# A helical minibinder against a Bacillus cereus group protein

The surface covered by the binder was made mostly of β-strands, with hydrophobic side chains lying among polar and charged ones. It belonged to a group-specific protein from the Bacillus cereus group, or possibly one domain of it. The 64-residue minibinder met it with two helices and their connecting loop. All structures and changes in binding described here came from prediction, not experiment.

Target sequence: MIFTITKKFILAKVEEKQKCNMYTLLDTENHNKSVIFGLKTDEVFETLKVVEIDMDMRIQNERLTLQNGEKVYKDTATMFVKSIRKVKE

Starting binder: NSSSSFKSSEEIVREKLQIAQNLRNRVDSDIETYKLLPDSAEKYRQRMDSALEQLQILAKSFSQ

Each mutant was compared with its parent, the best design up to that point.

## The two helices along the strands

The first mutant combined S40R and Q54L in helix 2. Binder Ser40 had rested on target Leu64 and Thr65, hydrogen bonding to the latter's backbone, while Gln54 had hydrogen bonded to target Ser34 and touched Met79. The mutant scored below the parent. No reliable binding arrangement emerged, and the loss of either hydrogen bond may have contributed.

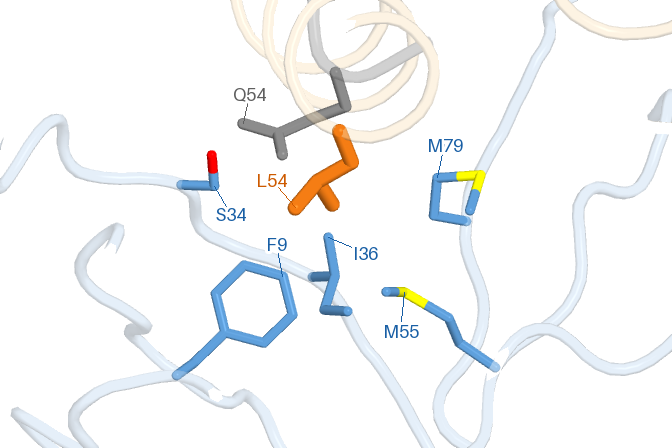
Q54L near target Phe9, Ser34 and Met79, with the old side chain gray, the new one orange and target residues blue. Dashes in these pictures mark polar contacts in a single prediction; the text counts only contacts that most of the models share.

V13P and M48F changed one residue in each helix: Val13 had contacted target Ile5, and Met48 had lain against target Thr76 and Ala77. The pair was predicted to be deleterious, and its placement was uncertain. Proline lacks the backbone NH that a helix needs, making it a plausible cause, though the rigid phenylalanine may also have fitted poorly.

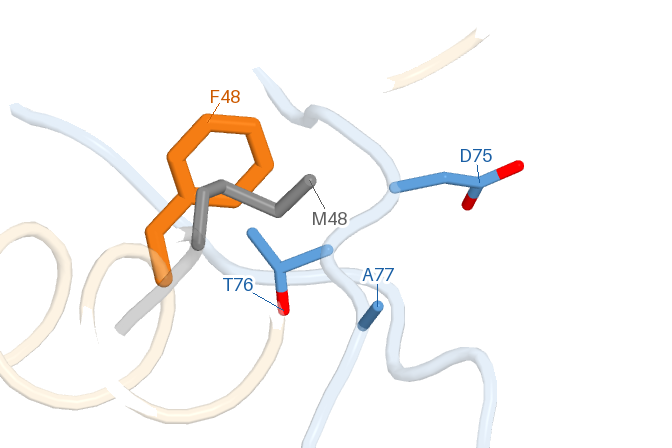
M48F laid onto the parent's pose, beside target Asp75, Thr76 and Ala77.

D30F and R47M replaced two charged residues, Asp30 paired with target Lys74 and Arg47 paired with target Glu62. This mutant ranked far lower and could not be positioned with confidence. Neither hydrophobic replacement could form a salt bridge, which may explain the drop.

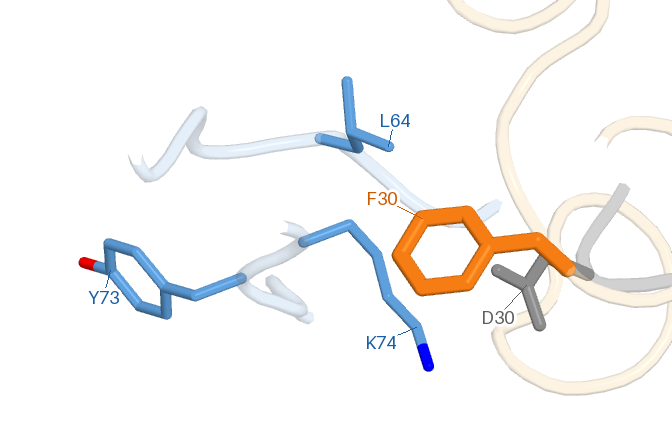
D30F laid onto the parent's pose, near target Leu64, Tyr73 and Lys74.

Next came L23V with Y44L. Leu23 had only grazed target Ile59 and the Asp75–Ala77 stretch, whereas Tyr44 had packed against target Leu64, Lys74 and Thr76. The mutant was predicted to bind much worse, with no dependable model of the complex. Both side chains shrank, perhaps leaving this surface underfilled.

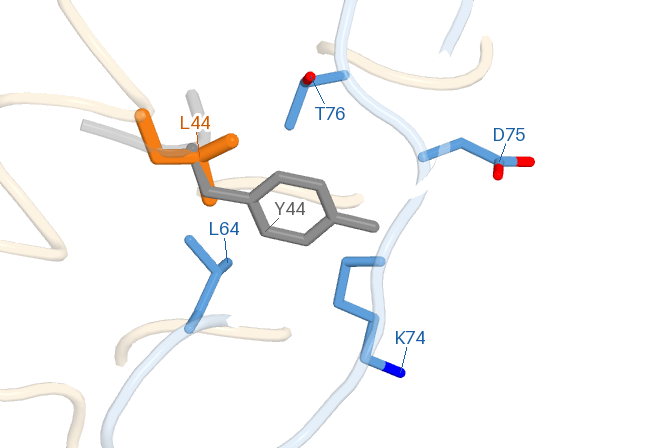
Y44L among target Leu64, Lys74, Asp75 and Thr76.

K16R and A20P both fell in helix 1. Lys16 had touched target Phe3 and Met57 and formed a salt bridge with Asp56; Ala20 had brushed target Met57 and Ala77. Together they scored far below the parent, leaving the binding mode unresolved. Arginine kept the charge, so a proline in mid-helix was the likelier cause.

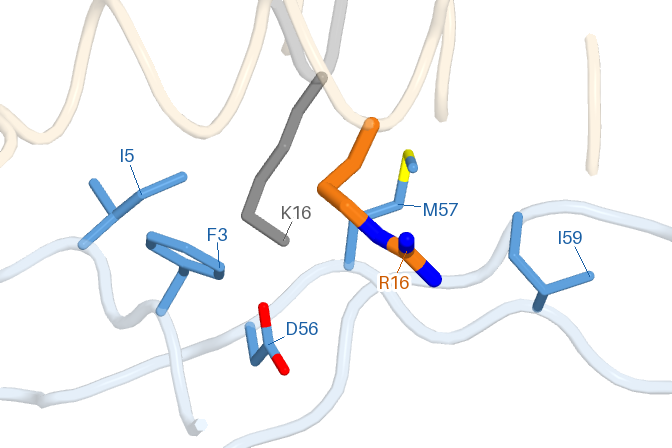
K16R laid onto the parent's pose, near target Phe3, Asp56 and Met57.

## Around target Leu64 and Lys74

Y34L was paired with R47S. Tyr34 had covered target Leu66, Val72 and Lys74, also hydrogen bonding to that lysine, and Arg47 had bridged to target Glu62. The combination was predicted to be neutral. Leu34 scarcely reached the tyrosine's partners, Ser47 only skimmed target Ala77 and Thr78, and binder Ser40 lost its packing on target Thr65. These contacts did not explain the tie, but the Glu62 salt bridge appeared dispensable here.

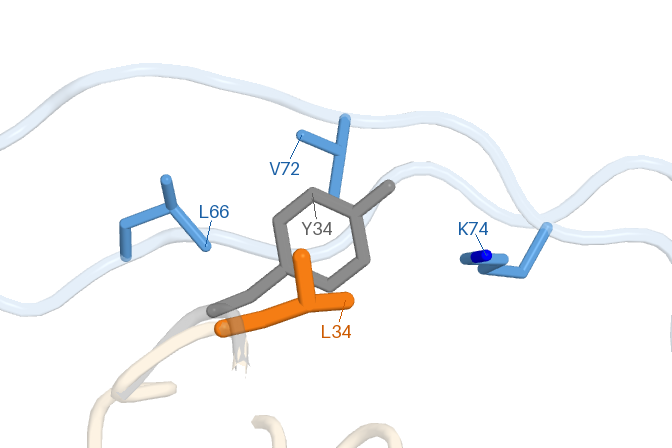
Y34L beside target Leu66, Val72 and Lys74, with the parent laid onto the mutant's pose.

Y44R, on its own, replaced the ring that had lain across target Leu64, Lys74 and Thr76. It ranked far lower, and no convincing complex was found. This isolated position 44 as sensitive: arginine probably packed less well while bringing positive charge close to target Lys74.

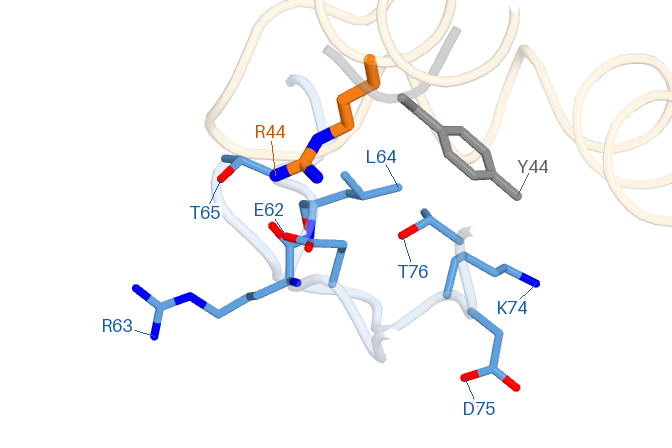
Y44R laid onto the parent's pose, near target Glu62, Leu64, Lys74 and Thr76.

Y34L returned with L36W, again removing the tyrosine from target Leu66, Val72 and Lys74. Loop residue Leu36 had nestled against target Leu64 and Leu66, with a backbone hydrogen bond to Gln67. The mutant was predicted to bind worse, and its orientation was unclear. Since Y34L had been tolerated with another partner, the bulky tryptophan may have crowded the loop.

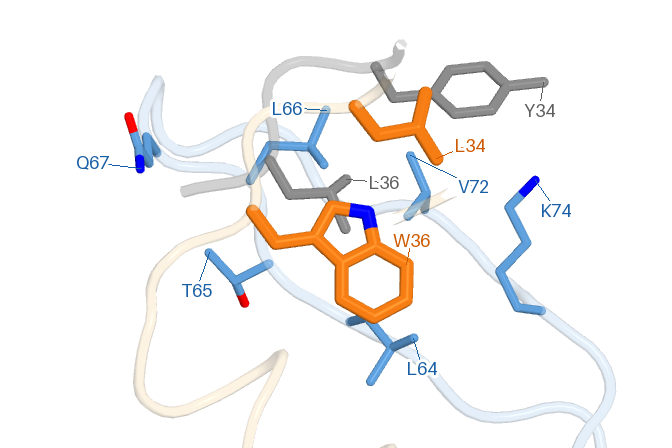
L36W and Y34L near target Leu64, Leu66, Gln67, Val72 and Lys74.

## Helix 2 near target Met79

Q54F exchanged the glutamine that hydrogen bonded to target Ser34 and touched Met79 for an aromatic ring. It scored above the parent and took its place. Phe54 contacted target Phe9, Ser34, Ile36, Met55 and Met79, so covering this largely hydrophobic patch apparently outweighed the lost hydrogen bond. Leucine here had been tested only alongside S40R, which left its own effect unknown.

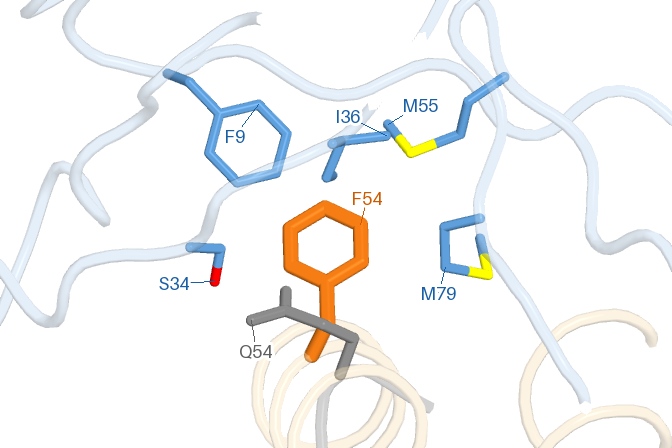
Q54F among target Phe9, Ser34, Ile36, Met55 and Met79.

## The connecting loop and its flanking helices

On the Phe54 parent, I12Y was combined with L37M. Ile12 had touched target Phe3; Leu37 had rested on target Thr65 and Gln67, its backbone hydrogen bonded to that of Thr65. The mutant ranked level with the parent and was not kept. Tyr12 added a hydrogen bond to the target Phe3 backbone and reached Ile5, while Met37 kept the leucine's contacts and added target Leu66. More contacts thus brought no clear predicted gain.

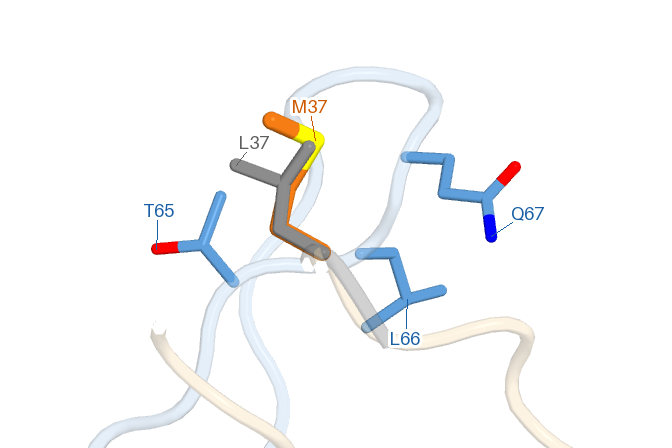
L37M beside target Thr65, Leu66 and Gln67.

K35R and I57V were both conservative. Lys35 had packed on target Gln67 and shared a backbone hydrogen bond with it, and Ile57 had touched target Asp27. The pair was predicted to be neutral, so the parent stayed. Arg35 retained only the backbone bond, and Val57 hardly reached target Asp27 and Asn32, suggesting that the lost packing mattered little.

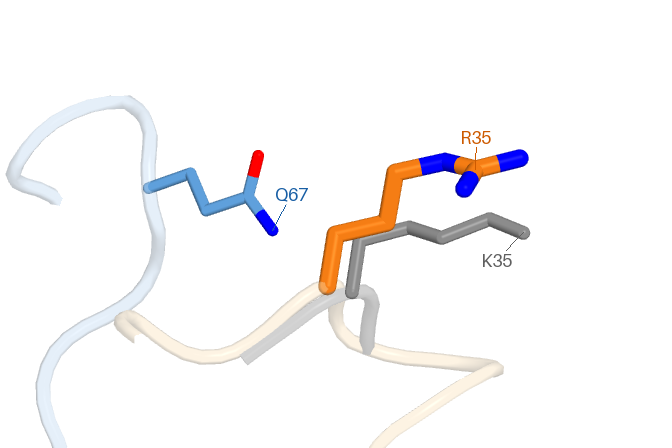
K35R next to target Gln67.

I19E and D30G altered Ile19, which had lain on target Met57, and Asp30, the partner of target Lys74. The mutant scored below the parent. Glu19 still touched that methionine, but Gly30 made no lasting contact. The missing salt bridge, glycine's weak helix propensity or a charge against a hydrophobic residue could each have been responsible.

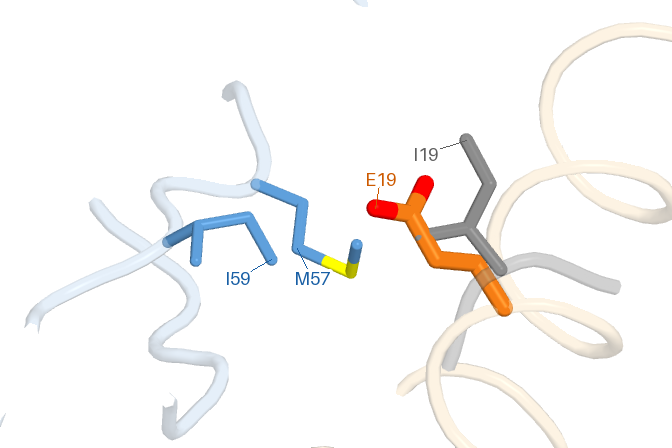
I19E near target Met57 and Ile59.

Y34L and Y44F changed both tyrosines flanking target Lys74, the first also touching target Leu66 and Val72, the second Leu64 and Thr76. This was predicted to be deleterious. Leu34 made only marginal contact, Phe44 kept the tyrosine's packing, and binder Leu58 gained target Met55. Given the earlier tie involving Y34L, the Tyr44 hydroxyl may have mattered, although no hydrogen bond from it was evident.

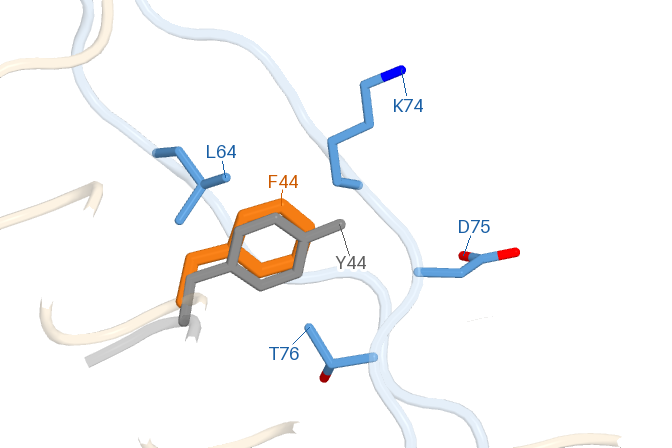
Y44F among target Leu64, Lys74, Asp75 and Thr76.

## Helix 1 near target Met57

S4V came with K16M. Ser4 had made no consistent target contact, and in this parent Lys16 packed only on target Met57, without its original salt bridge. The mutant was predicted to bind better and became the parent. Val4 stayed off the interface, whereas Met16 contacted target Phe3, Met57, Arg58, Ile59 and Ala77. Binder Ser9, Leu23 and Ile57 gained target Ile5, Ile59 and Asn32 respectively, while Ile19 lost Met57. An uncharged, flexible chain probably suited this mostly hydrophobic site, though K16M was never tested alone.

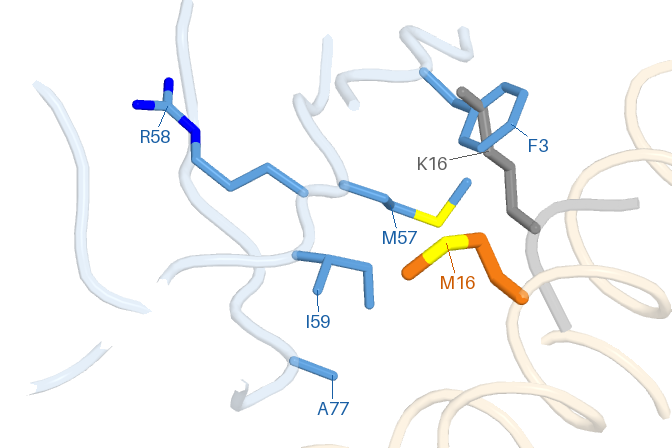
K16M among target Phe3, Met57, Arg58, Ile59 and Ala77.

## The loop and helix 2 along the strands

L36I moved the branch point of the side chain that had lain against target Leu64 and Leu66, above a backbone hydrogen bond to Gln67. The mutant scored about even with the parent and was set aside. Ile36 kept only the Leu64 contact, and binder Tyr34 also lost target Leu66. The site apparently tolerated a looser fit from a residue of the same size.

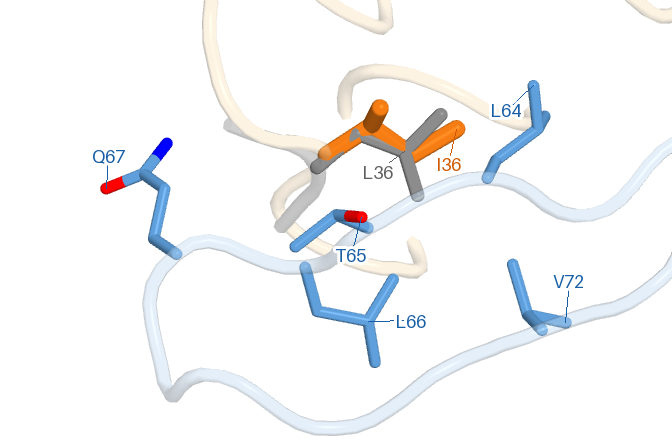
L36I near target Leu64, Leu66 and Gln67.

A51T and F54N made helix 2 more polar. Ala51 had touched target Ala77, and Phe54 had covered target Phe9, Ser34, Ile36, Met55 and Met79. The mutant ranked higher and was carried forward. Thr51 packed on target Ala77 and Thr78 and hydrogen bonded to the Ala77 backbone. Asn54 hydrogen bonded to target Ser34 and the Val35 backbone while still touching Met79. Target Asp27 also traded binder Ile57 for Ser61. Short polar side chains plausibly satisfied exposed backbone groups on the strands, but neither mutation could be credited alone.

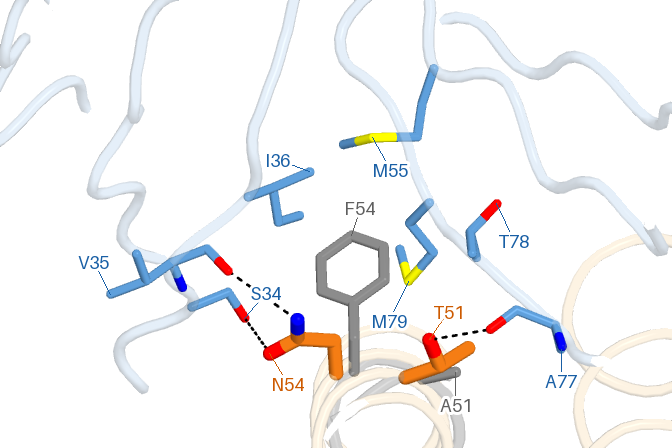
F54N and A51T near target Ser34, Val35, Ala77, Thr78 and Met79.

K35G and S40D changed Lys35, backbone bonded to target Gln67, and Ser40, which touched target Thr65 and hydrogen bonded to its backbone. The pair was predicted to be neutral and was not retained. Gly35 and Asp40 preserved these interactions, probably explaining the tie; binder Leu37 gained target Leu66, while Met16 lost target Ala77.

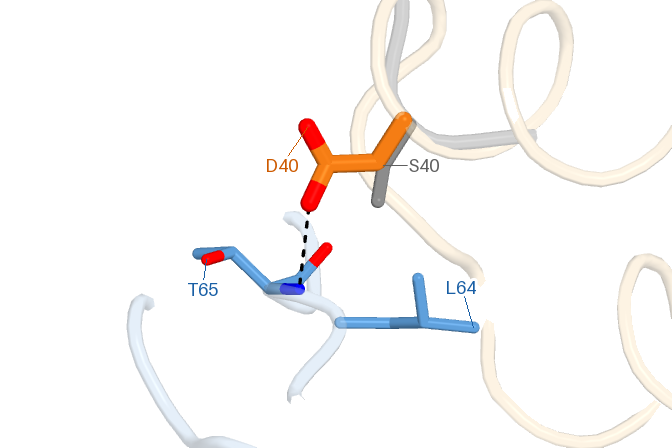
S40D beside target Leu64 and Thr65.

## The whole interface

The best design carried S4V, K16M, A51T and Q54N, the last reached by way of phenylalanine. It ranked far higher than the starting binder, with a confidently modelled interface.

Final binder: NSSVSFKSSEEIVREMLQIAQNLRNRVDSDIETYKLLPDSAEKYRQRMDSTLENLQILAKSFSQ

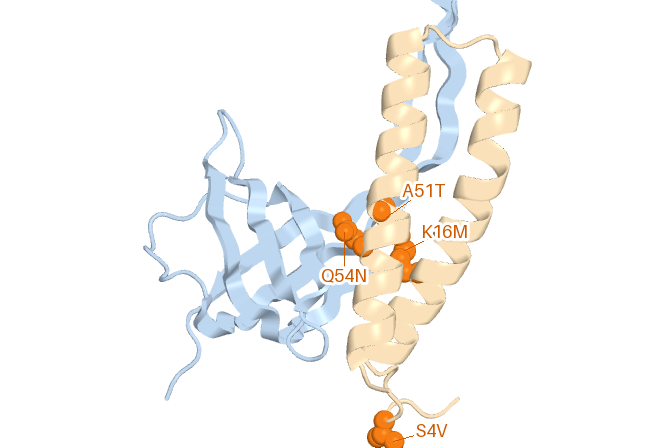
The final complex, with the target pale blue, the binder pale orange and side chains differing from the start as orange spheres.

The predictions favored hydrophobic packing combined with hydrogen bonds to the target's backbone. Binder position 44 was best left as tyrosine over target Leu64, Lys74 and Thr76, and position 16 suited methionine near target Phe3, Met57 and Ile59. Position 54 accepted an aromatic ring, but asparagine together with Thr51 ranked higher. The loop at positions 35–37 held target Thr65 and Gln67 through backbone bonds and tolerated several substitutions, with leucine or isoleucine at 36. Asp30 seemed worth keeping opposite target Lys74, whereas Arg47 appeared replaceable.

The predictions argued most clearly against arginine at 44. With less certainty, because these mutations came in pairs, they also disfavored proline in helix 1, tryptophan at 36, arginine at 40 and removal of the charge at 30.